Nanobody design against the antitoxin RelB

The target was the addiction module antitoxin RelB from the Parcubacteria group, with this sequence: MEKCKITYHPKVFKIDIPRLKYLAKKILPIIYKKLSFYPETYGLPLRSPLKGYWKLRIGDYRIIYKIVDNEIRIQVIGHRREVYEIVKRRLGLI

The starting nanobody, numbered sequentially along its chain, was: QVQLQESGGGLVQPGGSLRLSCSASGSTSNIYQIGWYRQALGKQRELVANILGVDITNYIDSVKGRFTISRDNAKNMVYLQMNSLKPEDTAVYFCNARVYVGDDPFYTIDYWGQGTQVTVSS

Co-folded model of the target and the binder:
């Protein structure tokens, strides 16, 4: 079994993946490969107001996630210019 | 509830091929990930390949280029084409579906089939 189960916010499928278009087929497998076994190795922890969340960098894109036991909860996938505003809205912080 | 049924396992010589099938039935509309795991004797179950959402595929490195996952949405079928089989591919292969449950965006359930044996021996 992989070390960590990866779960995606439904808006990742409804909004984020469609916005990525062809890049989704490149980015999503990388998320799985890196975060299923070593989520704290490949990612960086975030500070306030996103304390408790992590980011993974893939080129100009960011994946915001939370680690809960052995579950990796993907909140947002988006371009570095917009991803932090999207995640704050999705989490109800703004 | 989701029910998963695997088929297509068997005994094959190294270099041979097999095609596994997984039939999904029941409440399948909330499946967000479906795919294949395997468990060799004395080892932990490991991912082989999956499909995320509509068409995003993942493979572990040891099967890339040899195995192909595909689906037929009209029939609720998922397939694993396994080519260039090696003795190290010997395992019980399980179909898995991950499903959203209720209104919580991160509450999910895994469903598993009973497994199908694949044996690659000289």
């Amino acid at each position: 079994m992989e070390k960590c189960k990866i779960t995606y916010h439904p808006k990742v499928f409804k909004i984020d993946i469609p916005r990525l278009k062809y890049l989704a087929k490149k980015i999503l497998p990388i998320i799985y490969k890196k975060l299923s076994f070593y989520p704290e190795t490949y990612g960086l922890p975030l500070r306030s107001p996103l304390k408790g969340y992590w980011k993974l960098r893939i080129g100009d894109y960011r994946i915001i996630y939370k680690i809960v036991d052995n579950e990796i909860r993907i909140q947002v996938i988006g371009h570095r210019r917009e991803v932090y505003e999207i995640v704050k809205r999705r989490l109800g912080l703004i | 509830q989701v029910q998963l049924q695997e088929s297509g396992g068997g005994l094959v010589q190294p270099g041979g091929s097999l095609r596994l099938s997984c039939s999904a039935s029941g409440s399948t509309s909330n499946i967000y990930q479906i795919g294949w795991y395997r468990q060799a004797l004395g080892k932990q179950r490991e991912l082989v390949a999956n499909i995320l959402g509509v068409d995003i595929t993942n493979y572990i490195d040891s099967v890339k280029g040899r195995f192909t996952i595909s689906r037929d949405n009209a029939k609720n079928m998922v397939y694993l084409q396994m080519n260039s089989l090696k003795p190290e591919d010997t395992a019980v292969y399980f179909c898995n579906a991950r499903v959203y449950v209720g209104d919580d965006p991160f509450y999910t359930i895994d469903y598993w089939g009973q497994g199908t044996q694949v044996t690659v021996s000289s």

All structures and effects described here came from computational predictions assessed at the binding interface, and none was measured.

The first candidate carried p.Thr57Leu in the binder's CDR2 and was predicted to boost binding over the starting design. Threonine and leucine both only grazed the target's Pro29, but the nearby binder residue Asp55 gained packing against the target's Lys25. The benefit may therefore have been indirect, through a small adjustment of the loop. This candidate became the baseline, the best design so far, on which further edits were made.

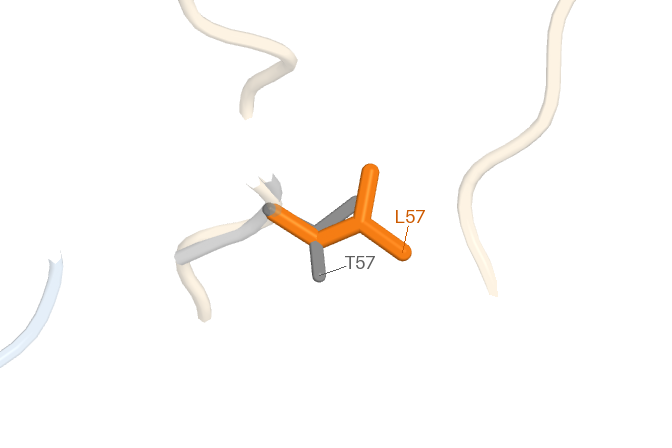
The p.Thr57Leu site, with no target residue near enough to draw; close-ups show the old side chain in gray, the new one in orange and target residues in blue. Each close-up shows one of several predicted models, with close polar atoms joined by dashes; only those that persist from model to model count as bonds in the text.

The edit p.Arg98Asp, in CDR3, was predicted to diminish binding sharply, and no reliable complex emerged. In the baseline, arginine formed a salt bridge with the target's Glu2 and packed against its Lys5, despite their like charges. Aspartate might have seemed a natural partner for that lysine, but it probably lacked the reach to replace the packing and could have repelled Glu2. Arginine stayed.

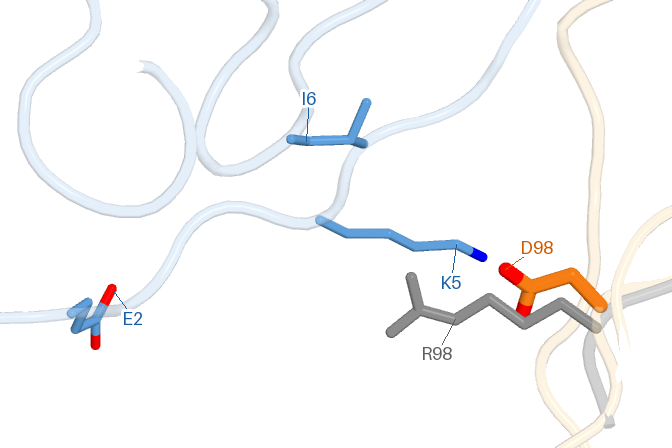
The edit p.Arg98Asp with target residues Glu2, Lys5 and Ile6.

In CDR1, p.Tyr32Leu was predicted to diminish binding greatly. The binder's Tyr32 had rested against the target's Tyr8 and Phe13, whereas the leucine variant could not be placed on the target with confidence. Leucine is hydrophobic but has no flat ring, so this aromatic patch seemed to need a matching shape as well as a nonpolar surface. The edit was dropped.

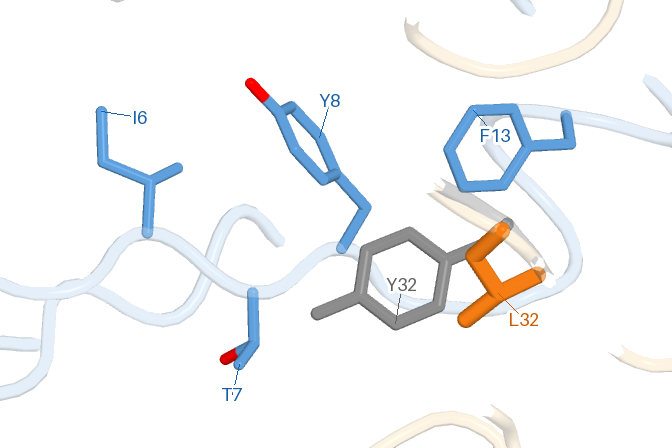
The p.Tyr32Leu variant laid onto the baseline pose, with target residues Ile6, Thr7, Tyr8 and Phe13.

At the same position, p.Tyr32Trp was also predicted to diminish binding severely, leaving the binding arrangement uncertain. Tryptophan kept the aromatic character, but its fused rings may have been too wide for the space beside the target's Tyr8 and Phe13. Together, the two substitutions suggested a preference for a single six-membered ring, and tyrosine was retained.

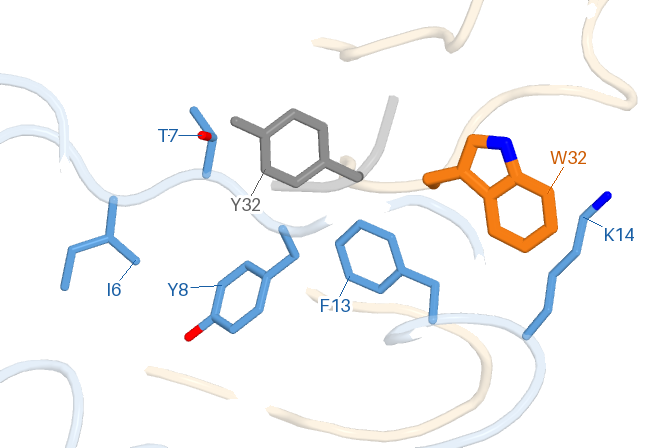
The edit p.Tyr32Trp with target residues Ile6, Thr7, Tyr8, Phe13 and Lys14.

The next candidate, p.Gly53Met in CDR2, was predicted to diminish binding by a wide margin. Glycine had made only glancing contact with the target's Phe13, and methionine yielded no dependable complex. A light contact need not mean spare room: glycine may have let the loop approach closely, or allowed a backbone shape that other residues adopt poorly. The baseline was unchanged.

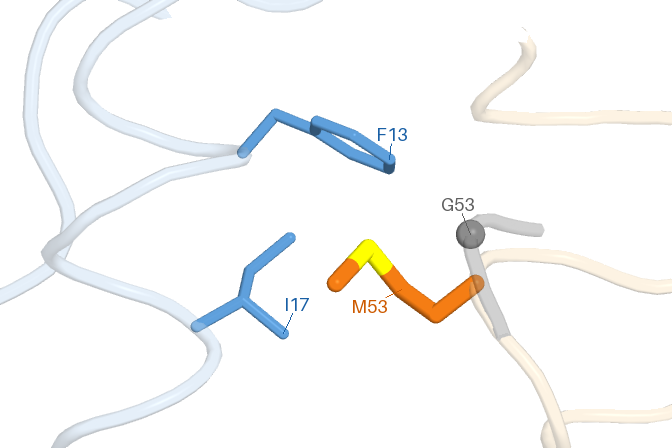
The edit p.Gly53Met with target residues Phe13 and Ile17.

One position earlier, p.Leu52Phe was predicted to diminish binding strongly. The binder's leucine had fitted against the target's Tyr8, Phe13 and Leu28, a hydrophobic cluster joining a strand to helical surfaces. With phenylalanine, the model found no convincing placement. The larger, stiffer ring probably overfilled a space that leucine already suited, and the edit was discarded.

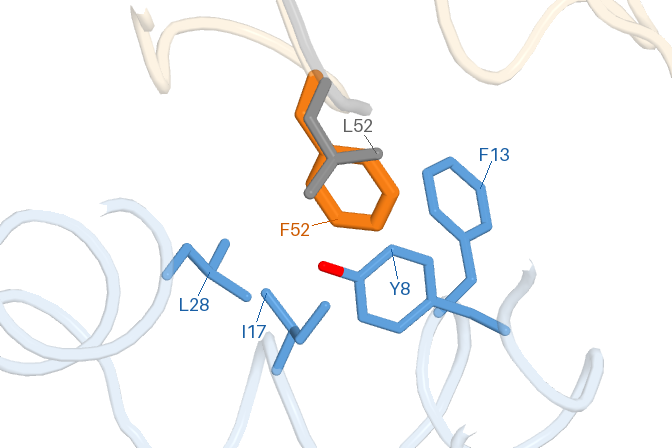
The edit p.Leu52Phe with target residues Tyr8, Phe13, Ile17 and Leu28.

With p.Leu52Asn, binding was again predicted to diminish greatly, and the complex could not be modelled reliably. Asparagine is close to leucine in shape, but burying its polar amide among the target's Tyr8, Phe13 and Leu28 would likely leave hydrogen bonding needs unmet. Position 52 thus appeared to require both moderate size and nonpolar chemistry, and it remained leucine.

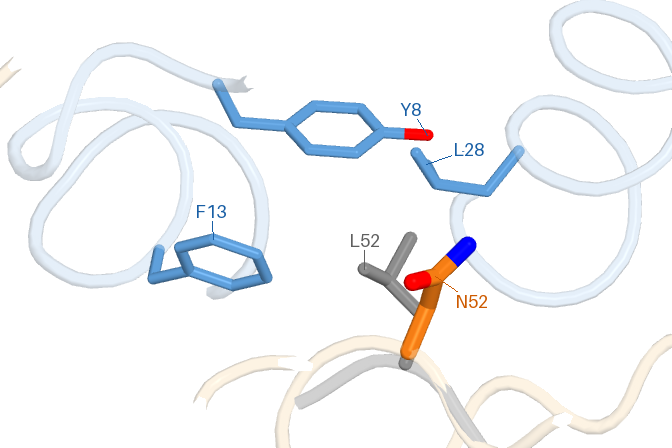
The p.Leu52Asn variant laid onto the baseline pose, with target residues Tyr8, Phe13 and Leu28.

The CDR3 edit p.Pro105Ile was predicted to diminish binding markedly. Proline had nestled against the target's His9 and Pro10, while isoleucine gave no trustworthy bound structure. Proline restricts the backbone as well as offering a compact nonpolar surface, so its loss may have disturbed both the local fit and the shape of the loop. It was kept.

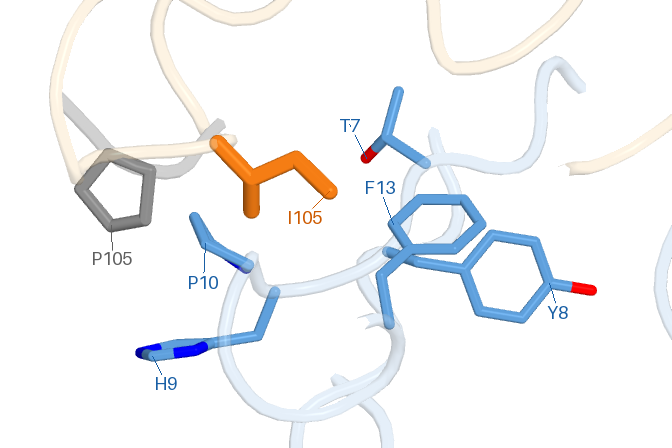
The edit p.Pro105Ile with target residues Thr7, Tyr8, His9, Pro10 and Phe13.

Back in CDR2, p.Ile56Tyr was predicted to diminish binding substantially. Isoleucine had lain along a target helix, against Ala24, Lys25, Leu28 and Pro29. Tyrosine kept the first three and reached Ile17 but lost Pro29, and the binder's Asp55 lost its packing and salt bridge with Lys25. The bulky ring may have displaced the loop, a cost that new packing between the binder's Arg45 and the target's Met1 did not offset. Isoleucine stayed.

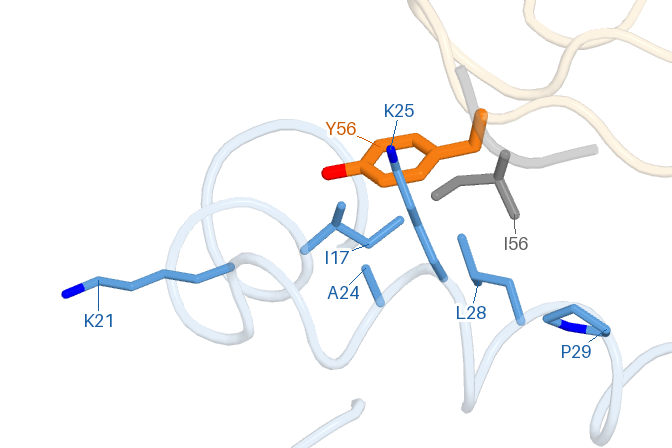
The edit p.Ile56Tyr with target residues Ile17, Lys21, Ala24, Lys25, Leu28 and Pro29.

Another CDR2 candidate, p.Gly53Glu, was predicted to diminish binding drastically and produced no credible complex. Glutamate would have brought bulk and charge to the spot where glycine skimmed the target's Phe13. Since uncharged methionine had also fared badly, crowding or lost backbone freedom was a likelier shared cause than charge. Glycine remained.

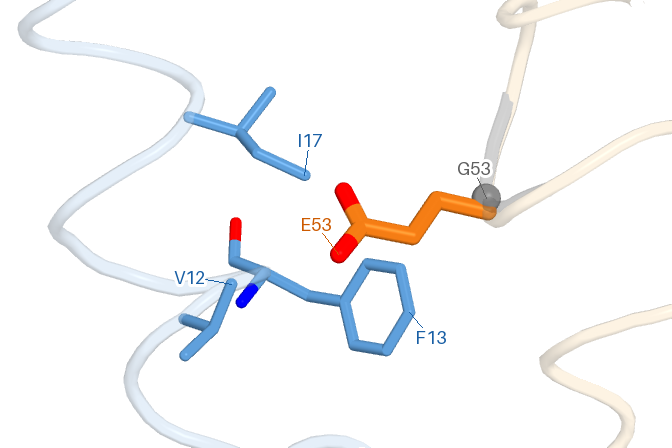
The p.Gly53Glu variant laid onto the baseline pose, with target residues Val12, Phe13 and Ile17.

The edit p.Asp110Tyr, in CDR3, was predicted to diminish binding heavily. Aspartate had formed a salt bridge with the target's Lys5, which neutral tyrosine merely brushed. The binder's Tyr32 and Arg98 gained hydrogen bonds to the target's Ile6 backbone, and Arg98 another to Thr7. However, the framework lost hydrogen bonds from Tyr37 and Arg45 to the target's Glu2 and Met1, respectively, and packing from Leu47 to the target's Tyr32. The charge pair may have helped position the whole binder, and aspartate was retained.

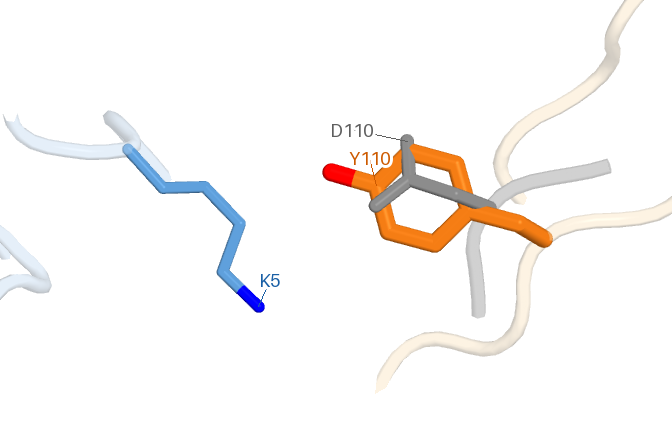
The edit p.Asp110Tyr with target residue Lys5.

Also in CDR3, p.Phe106Trp was predicted to boost binding. Phenylalanine and tryptophan both packed against the target's Thr7, Tyr8, His9, Arg73, Ile74 and Gln75, a surface formed mostly by two strands. With the partners unchanged, the gain plausibly came from the larger ring system covering that surface more fully. This candidate became the baseline.

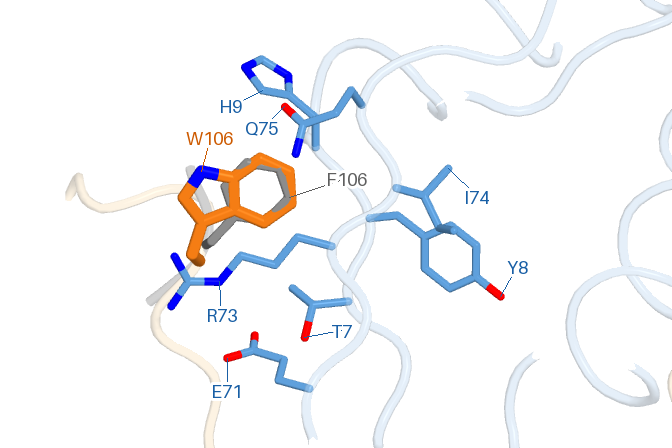
The edit p.Phe106Trp with target residues Thr7, Tyr8, His9, Glu71, Arg73, Ile74 and Gln75.

The next candidate combined p.Ile31Val and p.Gln33Glu in CDR1 with p.Leu57Pro in CDR2, and was predicted to diminish binding greatly. Position 31 had no lasting target contact before or after, and position 57 still only grazed the target's Pro29. Glu33 made a hydrogen bond to the target's Tyr32, where glutamine had had no steady partner. The binder's Leu52 also gained contact with that tyrosine but lost the target's Tyr8 and Phe13, while the binder's own Tyr32 lost Tyr8. Disruption of this hydrophobic core was the likely cost, though no single edit could be blamed. None was kept.

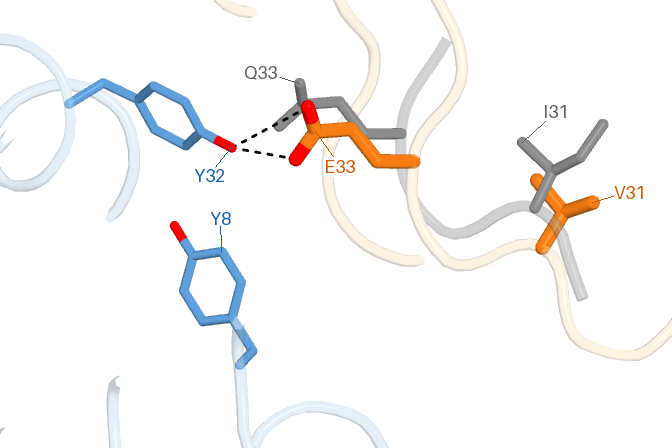
The edits p.Gln33Glu and p.Ile31Val with target residues Tyr8 and Tyr32.

Returning to CDR3, p.Trp106Ile was predicted to diminish binding severely. Tryptophan had spanned the target's Thr7 to His9 and Arg73 to Gln75, and isoleucine left the model unsure how the proteins met. A compact, branched side chain probably could not cover so broad a surface, however hydrophobic it was. Tryptophan stayed.

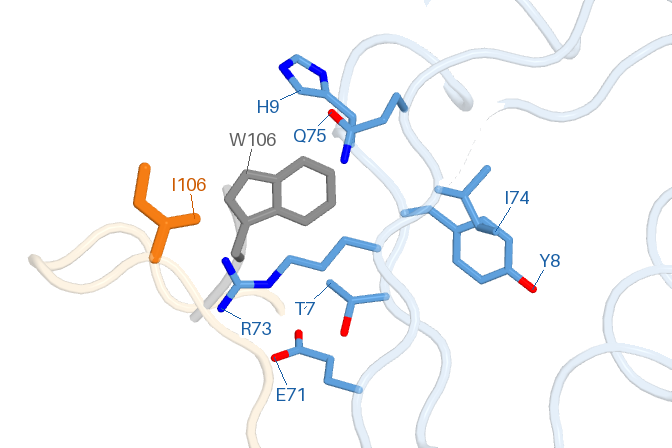
The p.Trp106Ile variant laid onto the baseline pose, with target residues Thr7, Tyr8, His9, Glu71, Arg73, Ile74 and Gln75.

In CDR2, p.Leu57Phe was predicted to diminish binding sharply. Like leucine, phenylalanine made only slight contact with the target's Pro29, and no contacts changed elsewhere. The contacts did not explain this result, although it indicated that a peripheral position could still be sensitive. Leucine was retained.

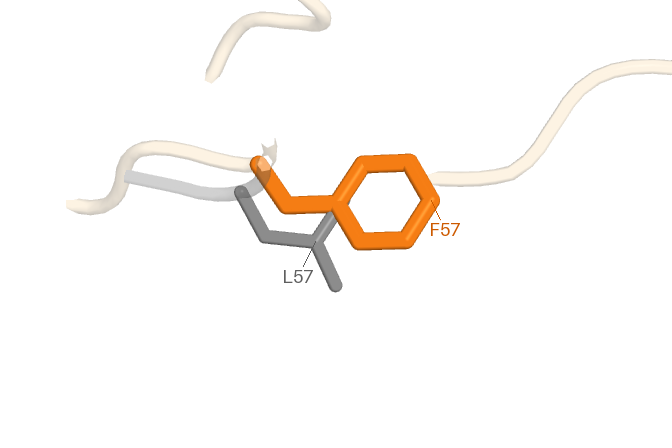
The p.Leu57Phe site, with no target residue near enough to draw.

A candidate joining p.Ile56Val in CDR2 with p.Tyr100His and p.Pro105Val in CDR3 was predicted to diminish binding by a large amount. Val56 held the target's Ile17 and Leu28 but lost Ala24, Lys25 and Pro29. Tyr100 had hydrogen bonded to the target's Tyr8 backbone and packed against Pro10 and Phe13, whereas histidine scarcely reached Tyr8. Val105 kept the target's Pro10 but lost His9.

Elsewhere, the binder's Arg98 gained a hydrogen bond to the target's Ile6 backbone, but the binder's Tyr32 lost its packing on Tyr8 and Asp55 its salt bridge to Lys25. The interface seemed to loosen at several points, and the share of each edit could not be separated. The baseline stood.

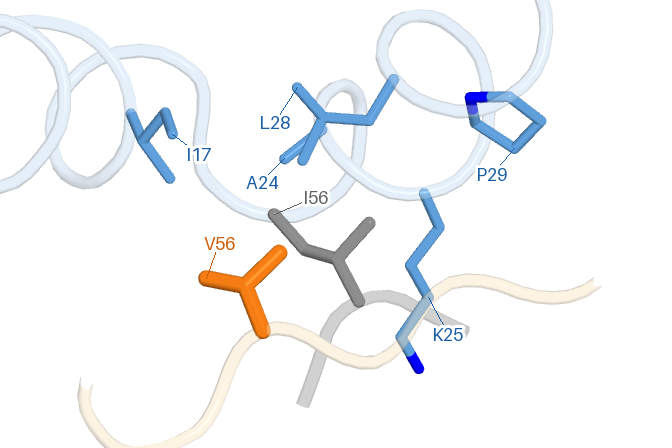
The edit p.Ile56Val with target residues Ile17, Ala24, Lys25, Leu28 and Pro29.

The CDR3 edit p.Trp106Thr was predicted to diminish binding greatly, with no dependable complex to inspect. Small, polar threonine would have left much of the target surface around Tyr8 and Arg73 uncovered. Alongside phenylalanine and isoleucine, it supported the inference that this site favored a broad aromatic face. The edit was set aside.

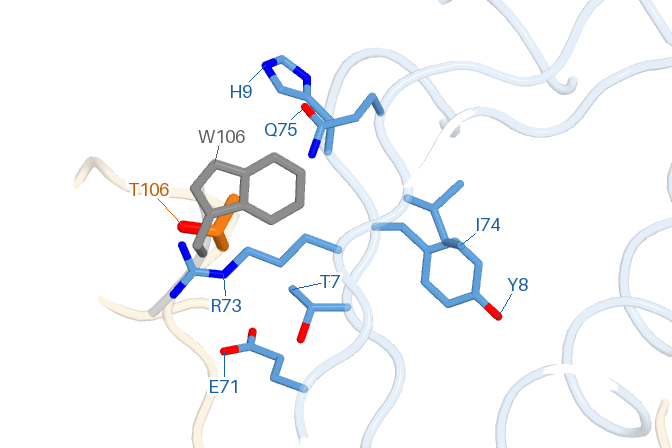
The p.Trp106Thr variant laid onto the baseline pose, with target residues Thr7, Tyr8, His9, Glu71, Arg73, Ile74 and Gln75.

The next candidate combined p.Tyr32Phe in CDR1, p.Asn58Ile in CDR2 and p.Val99Lys in CDR3, and was predicted to boost binding. The binder's Phe32 kept the ring packing against the target's Tyr8 and Phe13, giving up tyrosine's hydrogen bond to the Ile6 backbone. Ile58 packed against the target's Pro29 and Tyr32, where the baseline's asparagine had met only Pro29. Neither valine nor lysine at position 99 contacted the target steadily.

The binder's Arg98 traded its salt bridge with the target's Glu2 for hydrogen bonds to Thr7 and the Ile6 backbone, while the binder's Thr108 lost its hydrogen bond to Lys5. Preserving the single ring and extending nonpolar packing offered a plausible explanation, but no edit could be credited alone. All three were carried forward.

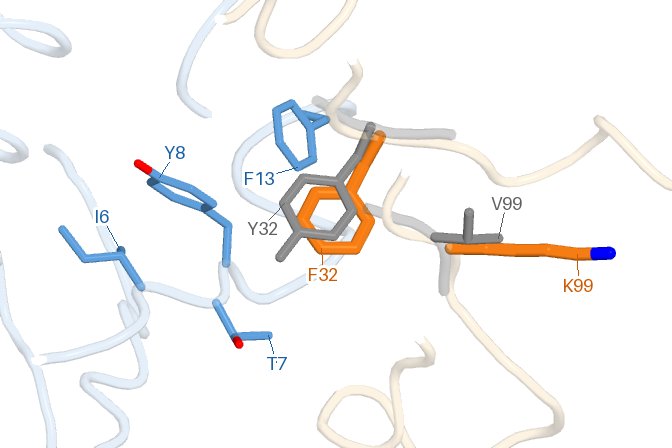
The edits p.Tyr32Phe and p.Val99Lys with target residues Ile6, Thr7, Tyr8 and Phe13.

That candidate was the best overall. It differed from the start by p.Tyr32Phe, p.Thr57Leu, p.Asn58Ile, p.Val99Lys and p.Phe106Trp, had a confidently modelled interface, and was predicted to bind far better.

Its sequence was: QVQLQESGGGLVQPGGSLRLSCSASGSTSNIFQIGWYRQALGKQRELVANILGVDILIYIDSVKGRFTISRDNAKNMVYLQMNSLKPEDTAVYFCNARKYVGDDPWYTIDYWGQGTQVTVSS

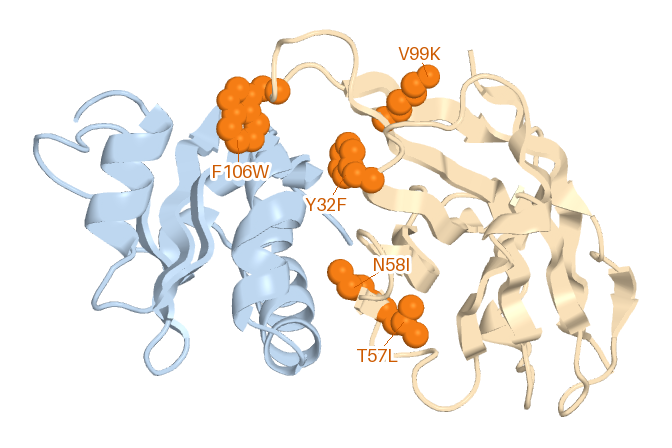
The whole final complex, with the target in pale blue, the binder in pale orange and side chains that differ from the start as orange spheres.

Overall, the predictions favored a closely fitted hydrophobic core around the target's Tyr8, Phe13 and Leu28, supplied by a single aromatic ring at binder position 32 and leucine at 52, with glycine at 53. The binder's Tyr100 added packing on Pro10 and Phe13 and a hydrogen bond to the Tyr8 backbone. The target's strand surface favored a large aromatic at binder position 106, preferably tryptophan, next to proline at 105. Along the helix from Ala24 to the target's Tyr32, the best design used isoleucines at binder positions 56 and 58, with leucine between them.

Around this core, it paired binder Asp55, Asp61 and Asp110 with target Lys25, Lys33 and Lys5, respectively, and used the long Arg98 to reach Ile6 and Thr7. The predictions argued against extra bulk at binder positions 32, 52, 53, 56 and 57, a polar residue at 52, nonaromatic residues at 32 or 106, replacing Pro105, and reversing the charge at 98 or removing it at 110. New hydrogen bonds did not compensate when established packing and salt bridges were lost over much of the interface.